# Sequence Changes in a Three-Helix Minibinder Against an EAL Domain

The target was an EAL domain-containing protein from Planococcaceae; EAL domains are best known for breaking down the bacterial signalling molecule cyclic di-GMP. The sequence may be one domain of a larger protein.

Target sequence: MLSVSKLMEERAFYNVYQPLMDSESGEIFAYEALLRTTPFINPEIIFNYGRDEGLLFKFDSAAISNAIKEFPYSFLENYFLFINVFPSTIVHPNFKNFIENISHNYPKIKYRIVFEINEASCEKALWKEDVFSECLQWLNYIGFKIAFDDITFNHFPVDFIENYKPDFVKLDRSCSKNLSESIEKQVFIINLLSKMQRNTYVVLEGIETKEDFQIAKEIGVPYLQGYYISKPHRI

The site lay mainly on target helices. I183, V187, I190 and I219 offered greasy surface, E184 and E218 negative charge, and Q186, N191 and N154 polar groups. The binder was an 81-residue minibinder that met this site with helices 1 and 3.

Starting binder sequence: RDRRSRRLYRLLDRRVKEVLETNPGGSSPLLDKLRRLRRRFIELDNSGSPNEEEFESLELEAVDVLQQFFEQRRRRRDDRS

Modelled complex:
Amino acid sequence: MLSVSKLMEERAFYNVYQPLMDSESGEIFAYEALLRTTPFINPEIIFNYGRDEGLLFKFDSAAISNAIKEFPYSFLENYFLFINVFPSTIVHPNFKNFIENISHNYPKIKYRIVFEINEASCEKALWKEDVFSECLQWLNYIGFKIAFDDITFNHFPVDFIENYKPDFVKLDRSCSKNLSESIEKQVFIINLLSKMQRNTYVVLEGIETKEDFQIAKEIGVPYLQGYYISKPHRI
Amino acid sequence: RDRRSRRLYRLLDRRVKEVLETNPGGSSPLLDKLRRLRRRFIELDNSGSPNEEEFESLELEAVDVLQQFFEQRRRRRDDRS
Repeated sequence: MLSVSKLMEERAFYNVYQPLMDSESGEIFAYEALLRTTPFINPEIIFNYGRDEGLLFKFDSAAISNAIKEFPYSFLENYFLFINVFPSTIVHPNFKNFIENISHNYPKIKYRIVFEINEASCEKALWKEDVFSECLQWLNYIGFKIAFDDITFNHFPVDFIENYKPDFVKLDRSCSKNLSESIEKQVFIINLLSKMQRNTYVVLEGIETKEDFQIAKEIGVPYLQGYYISKPHRI
Repeated sequence: RDRRSRRLYRLLDRRVKEVLETNPGGSSPLLDKLRRLRRRFIELDNSGSPNEEEFESLELEAVDVLQQFFEQRRRRRDDRS
């Protein structure tokens, strides 16, 4: 039976990393840390068990620490590191102390970490709380960047993005699947880019074919991710 | 004349053309707007001295009209239920 407490005790989890490419230069600009377990279990399932056990903050913070620890420290000189985090972790009373401790232990992470906010449906109410907005502002103030995840096809929350002003927004695979064959998806992305405020940059995920890659570049999507570029791998 | 700055312009020109070709007898205010846009793409291509603002203005209008066209089609599909 899966137990998050046991996973933590045995340190039976690790990270793989998936590159994000700058579409104009063709160079890697960042990596996203992705949780893996031994044996492999879908991370969504593991985090749900952690929530049910009352251990979500403890496990999420351990995963964040491990993502930083396993990433080659010298890479932070040239690359951003995207790390997934839950809203409930961000508003947790111990989060500030957690961030201060990892920043002390890993000084190079300043201005290099992008917290990618996991959009769990059971945590939607937190997005309305003043404390959540205040915590995001505090993270930005001390040098961390924010990414919003899971923007889907035909669901452009323009008012939400204008209100929070994230550093990045990530369009999921529903926006990129068969992109080269879908005028509607191409127009959706072009329209979204034309309405994006200054200093919020778009990442398009799930690029799996040369044709989709080429169209994404023609559209002018600034950052791209997907198996056509690279699969997640250990560094 | 900077040909590299015109990738989005060319893409939008092609997409307007393709939508019109798949709706050859259609009559609606949005299709009429797309037909006017198609003519404007042709006129700007034949212009002797276009500037960057003319390309950008046409791009922005084209994406807006195309987005409205697809939104209207999605609403009609939903309204049939």

Nothing here was measured in a binding experiment: structures and effects alike came from a structure prediction model. Each variant was compared with the incumbent, the best design up to that point, which at the outset was the starting binder.

## 1. Changes at positions 4 and 63

This variant carried R to K at position 4, in a loop, and V to I at position 63, in helix 3. Bottom line on the pair: predicted binding was unaffected, and the incumbent stayed. Position 4 touched no target residue before or after. V63 had lain against target I190 and N191, and I63 did the same. Both side chains are greasy, which probably explains the easy exchange. Binder R77 also gained a salt bridge with target E184, without visible benefit.

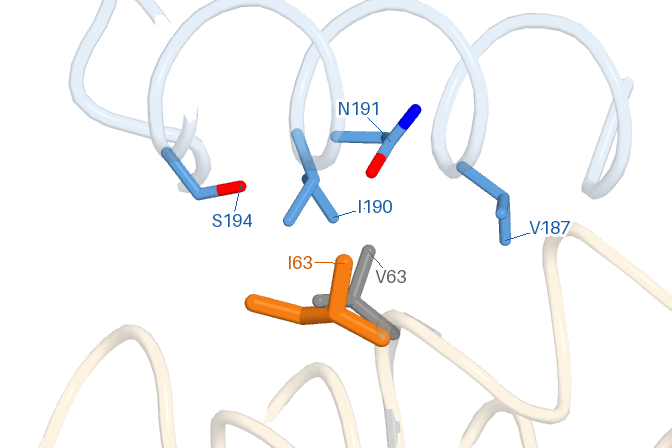
V to I at position 63, with the old side chain in gray, the new one in orange and target residues V187, I190, N191 and S194 in blue. Dashes in these pictures mark polar contacts in a single prediction; only those that persist from model to model count as bonds in the text.

## 2. Changes at positions 18 and 80

This variant carried E to R at position 18, in helix 1, and R to P at position 80, in helix 3. Once it was considered, binding was expected to decrease relative to the incumbent, which was kept. E18 had only grazed target I183; R18 rested on it more fully. Position 80 made no contact either way. The binder moved slightly, and R15 gained a salt bridge with target E218 while V63 lost I190. The contacts do not clearly explain the decline, though proline generally suits helices poorly.

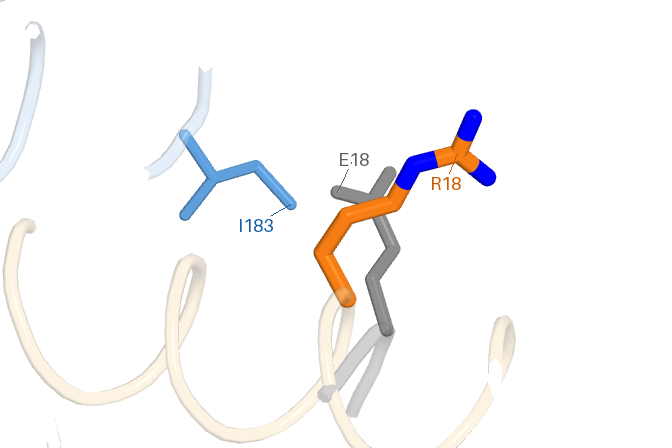
E to R at position 18, beside target residue I183.

## 3. Changes at positions 15, 18 and 63

This variant carried R to N at position 15 and E to Q at position 18, both in helix 1, with V to I at position 63 in helix 3. When introduced together, they were predicted to improve binding, and the variant became the incumbent. R15 had touched target I183 and hydrogen-bonded to Q186; N15 kept only I183. Q18 sat more firmly on I183 than E18 had. I63 held I190 and N191, and R77 again bridged to E184. Since I63 had shown no gain beside K4, the helix 1 pair probably mattered more, perhaps because uncharged side chains suit greasy I183.

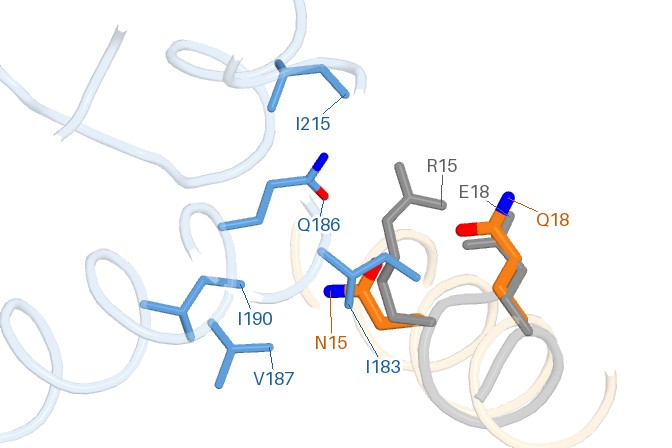
R to N at position 15 and E to Q at position 18, near target residues I183, Q186, V187, I190 and I215.

## 4. Changes at positions 4, 14 and 66

This variant carried R to Y at position 4 in the loop, R to H at position 14 in helix 1, and L to F at position 66 in helix 3. For the binder carrying all three, the predicted association was disfavored relative to the incumbent, which stayed. Y4 made no contact. R14 had bridged to target E218; H14 touched nothing. F66 reached I183 as well as the V187 that L66 had covered. The binder shifted, and L8 lost I190. Losing a charge pair with E218 may have outweighed the added aromatic contact.

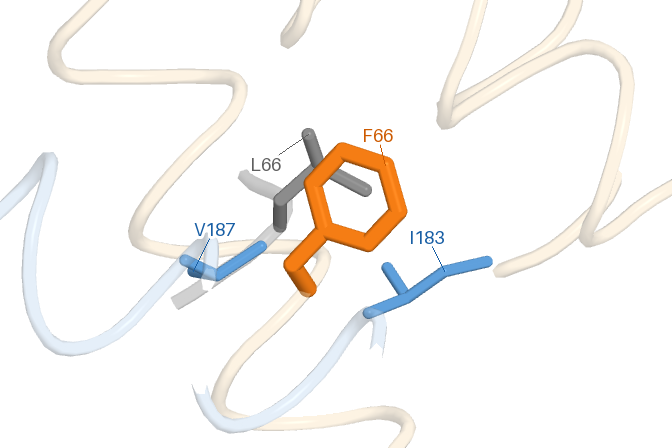
L to F at position 66, against target residues I183 and V187.

## 5. Changes at positions 8 and 15

This variant carried L to M at position 8 and N to I at position 15, both in helix 1. Predicted binding after these changes was far worse than that of the incumbent, which was retained. L8 had covered target I190 and N15 had touched I183. The model gave no reliable placement for the variant, so its new contacts could not be read. Both new side chains are greasy, and the contacts leave the size of the loss unexplained.

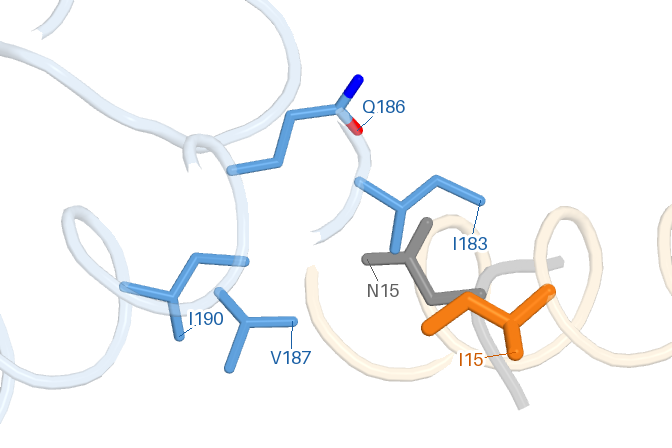
N to I at position 15, near target residues I183, Q186, V187 and I190.

## 6. Changes at positions 7, 70 and 74

This variant carried R to Y at position 7 in helix 1, with F to R at position 70 and R to K at position 74 in helix 3. Model output for the trio: severely impaired binding to the target, with the incumbent unchanged. The binder docked differently. R7 had bridged to target E24; Y7 instead met Q186, I190, E218 and I219. F70 had covered I183, E184 and V187, whereas R70 hydrogen-bonded to the backbone of S180 and lay by E181. R74 gave up N154 and E184, and K74 bridged to E181. Putting a charge where an aromatic ring had met greasy residues plausibly contributed.

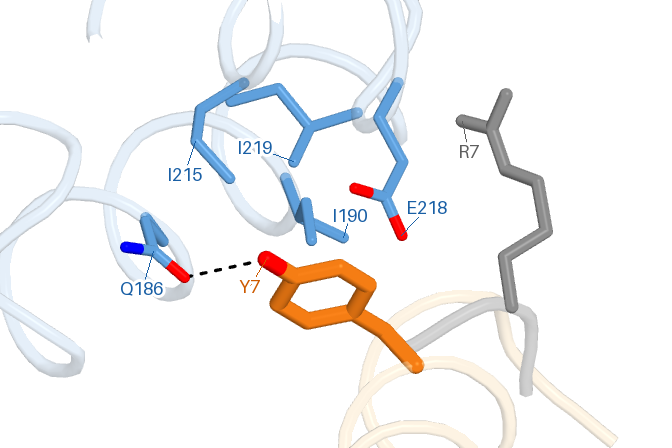
R to Y at position 7, with the old binder laid onto the new placement and target residues Q186, I190, I215, E218 and I219 drawn.

## 7. Changes at positions 12 and 66

This variant carried L to I at position 12 in helix 1 and L to P at position 66 in helix 3. Bottom line on the pair: far poorer predicted binding, so the incumbent stayed. L12 had rested on target I190 and L66 on V187. No dependable placement emerged for the replacements. Proline tends to disrupt helices, a likely problem at position 66, but the two changes were not separated.

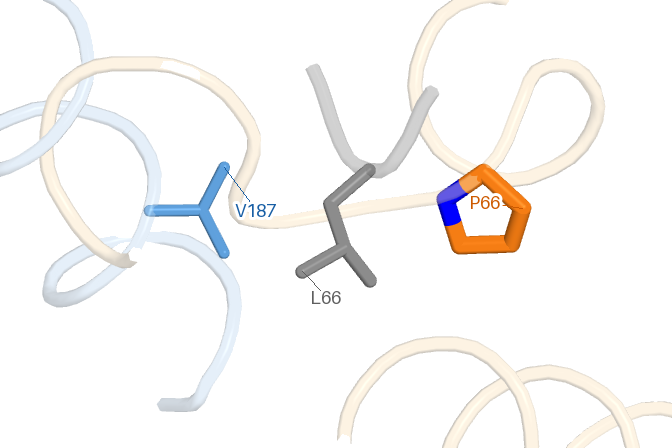
L to P at position 66, with the variant laid onto the earlier placement near target residue V187.

## 8. Changes at positions 14, 66 and 70

This variant carried R to N at position 14 in helix 1, with L to Y at position 66 and F to L at position 70 in helix 3. Once it was considered, binding was expected to decrease greatly relative to the incumbent, which was kept. R14 had bridged to target E218, L66 had covered V187, and F70 had spanned I183, E184 and V187. The variant's own placement was too uncertain to read. N14 could not replace the lost positive charge, which may be part of the cause.

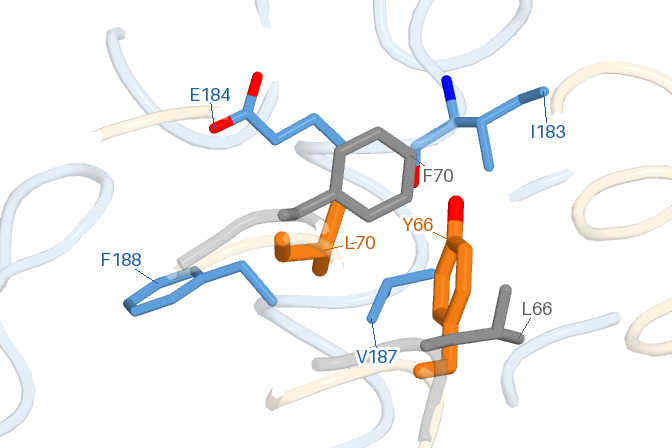
F to L at position 70 and L to Y at position 66, with the variant laid onto the earlier placement near target residues I183, E184, V187 and F188.

## 9. Changes at positions 8, 15 and 77

This variant carried L to M at position 8 and N to I at position 15 in helix 1, with R to G at position 77 in helix 3. When introduced together, they were predicted to impair binding severely, and the incumbent stayed. M8 only grazed target I190, which L8 had covered, while I15 still met I183. G77 lost the salt bridge that R77 had made with E184. The binder shifted, L11 lost E218 and I219, and L12 lost I190. Weaker greasy contact along helix 1 offers a plausible reason.

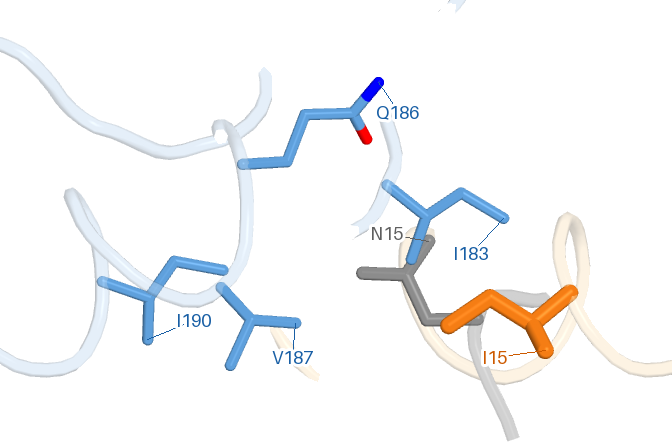
N to I at position 15, near target residues I183, Q186, V187 and I190.

## 10. Changes at positions 7, 12 and 74

This variant carried R to L at position 7 and L to M at position 12 in helix 1, with R to K at position 74 in helix 3. For the binder carrying all three, the predicted association was strongly disfavored relative to the incumbent, which was retained. R7 had bridged to target E24, L12 had met I190, and R74 had engaged N154 and E184. The model found no trustworthy placement for the variant. L7 gave up a positive charge, a possible factor among the three.

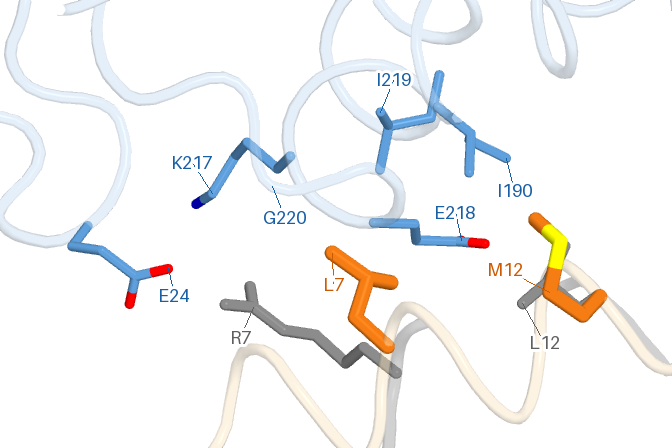
R to L at position 7 and L to M at position 12, with the variant laid onto the earlier placement near target residues E24, I190, K217, E218, I219 and G220.

## 11. Changes at positions 8 and 14

This variant carried L to E at position 8 and R to Y at position 14, both in helix 1. Predicted binding after these changes was far worse than that of the incumbent, which stayed. L8 had covered target I190; E8 touched nothing. R14 had bridged to E218; Y14 lay against I183 instead. The binder shifted, R10 picked up a bridge to E218, and L11 lost E218 and I219. A charged side chain is a poor match for greasy I190, which probably contributed.

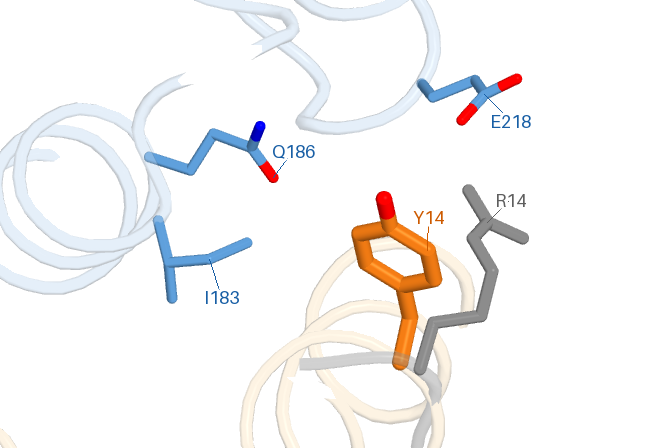
R to Y at position 14, near target residues I183, Q186 and E218.

## 12. Changes at positions 12, 19 and 70

This variant carried L to V at position 12 and V to L at position 19 in helix 1, with F to T at position 70 in helix 3. Model output for the trio: severely impaired binding to the target, with the incumbent unchanged. L12 had met target I190, V19 had met I183, and F70 had covered I183, E184 and V187. The replacements had no reliable placement. T70 is smaller and more polar than F70, a likely handicap at a greasy surface.

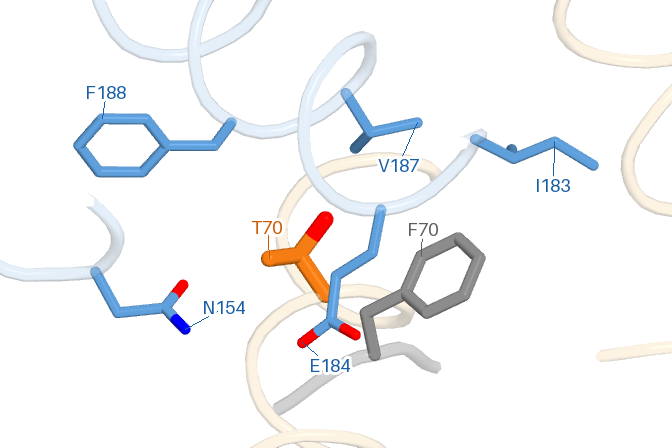
F to T at position 70, with the variant laid onto the earlier placement near target residues N154, I183, E184, V187 and F188.

## 13. Changes at positions 4 and 70

This variant carried R to Y at position 4 in the loop and F to V at position 70 in helix 3. Bottom line on the pair: far poorer predicted binding, and the incumbent stayed. Position 4 touched no target residue before or after. F70 had covered target I183, E184 and V187; V70 kept E184 and V187 but lost I183. The smaller, non-aromatic side chain is the likelier cause, although Y4 was not tested alone.

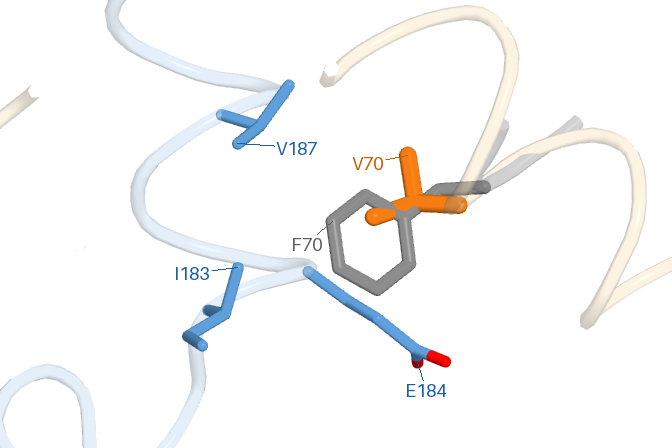
F to V at position 70, against target residues I183, E184 and V187.

## 14. Changes at positions 19, 66 and 70

This variant carried V to A at position 19 in helix 1, with L to K at position 66 and F to R at position 70 in helix 3. Once it was considered, binding was expected to decrease greatly relative to the incumbent, which was kept. V19 had met target I183, L66 had met V187, and F70 had covered both along with E184. No placement could be trusted for the variant. Two new positive charges facing greasy residues probably hurt.

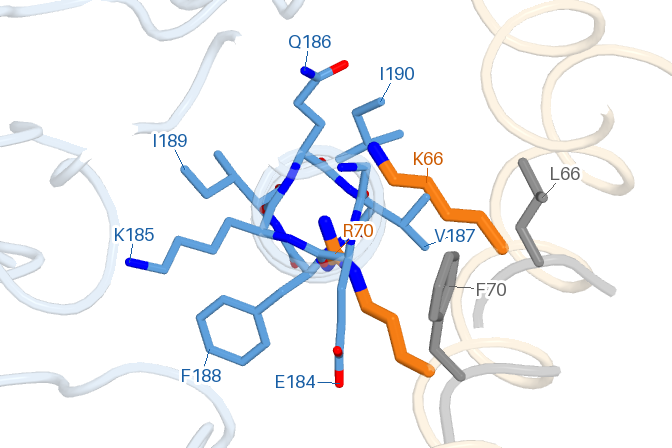
F to R at position 70 and L to K at position 66, with the variant laid onto the earlier placement near target residues I183, E184, V187 and I190.

## 15. Changes at positions 7, 11 and 18

This variant carried R to Y at position 7, L to A at position 11 and Q to N at position 18, all in helix 1. When introduced together, they were predicted to impair binding severely, and the incumbent stayed. R7 had bridged to target E24, L11 had rested on E218 and I219, and Q18 had touched I183. The new side chains could not be placed with confidence. A11 offers much less greasy surface than L11, one plausible reason among three changes.

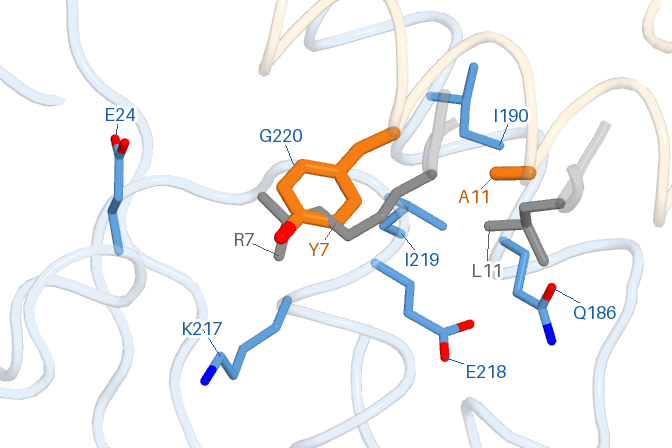
R to Y at position 7 and L to A at position 11, near target residues E24, Q186, I190, K217, E218, I219 and G220.

## 16. Changes at positions 56 and 67

This variant carried E to W at position 56 and Q to Y at position 67, both in helix 3. For the binder carrying both, the predicted association was favored over the incumbent, and the variant replaced it. Position 56 made no target contact before or after. Q67 had lain against target N191; Y67 kept N191 and added V187. The larger aromatic side chain probably helped there, though W56 was not tested separately.

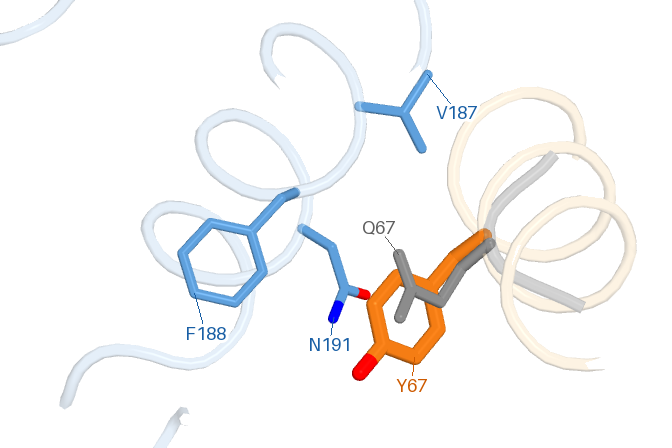
Q to Y at position 67, near target residues V187, F188 and N191.

## The best design

The last variant was the overall best. It differed from the starting binder by N15, Q18, W56, I63 and Y67, and its binding was predicted to be far better.

Final binder sequence: RDRRSRRLYRLLDRNVKQVLETNPGGSSPLLDKLRRLRRRFIELDNSGSPNEEEFWSLELEAIDVLYQFFEQRRRRRDDRS

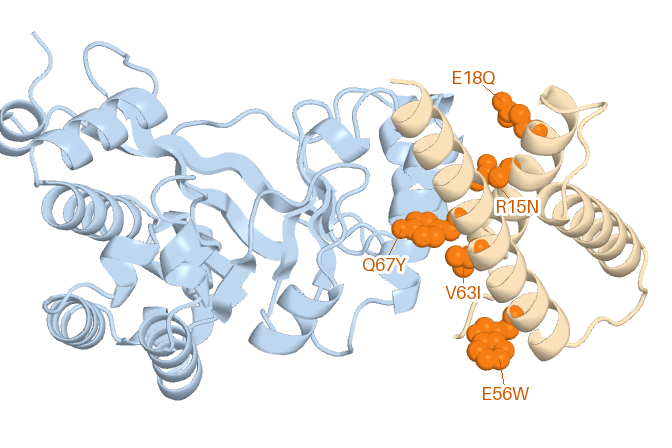
The whole final complex, with the target in pale blue, the binder in pale orange and the side chains that differ from the start as orange spheres.

## What this target wants from a binder

The predictions favor a greasy core flanked by positive charge. Position 70 gave the clearest lesson: F covered I183, E184 and V187, and variants with R, L, T or V there were all predicted to be far worse. Only V came without another change at a contacting position.

Leucine is the favored choice at positions 8, 11, 12 and 66, and valine at 19, facing I183, V187, I190 and I219. Replacements there always came in company, so their separate costs remain uncertain. Position 63 accepted V or I. At position 67, the predictions favor Y, which reaches V187 and N191.

Arginine at position 14 suits E218; variants with H, N or Y there all fell behind. Arginine at 74, near N154, and at 77, facing E184, is also worth keeping, though neither was tested alone. The same holds for R7, which lay against E218 in the final design. N15 and Q18 are favored as a pair beside I183.

The predictions advise against charge facing the greasy patch, small side chains in place of F70 or L11, and proline within the helices. They do not favor extra greasiness everywhere: both variants with I15 did far worse, though each also carried M8.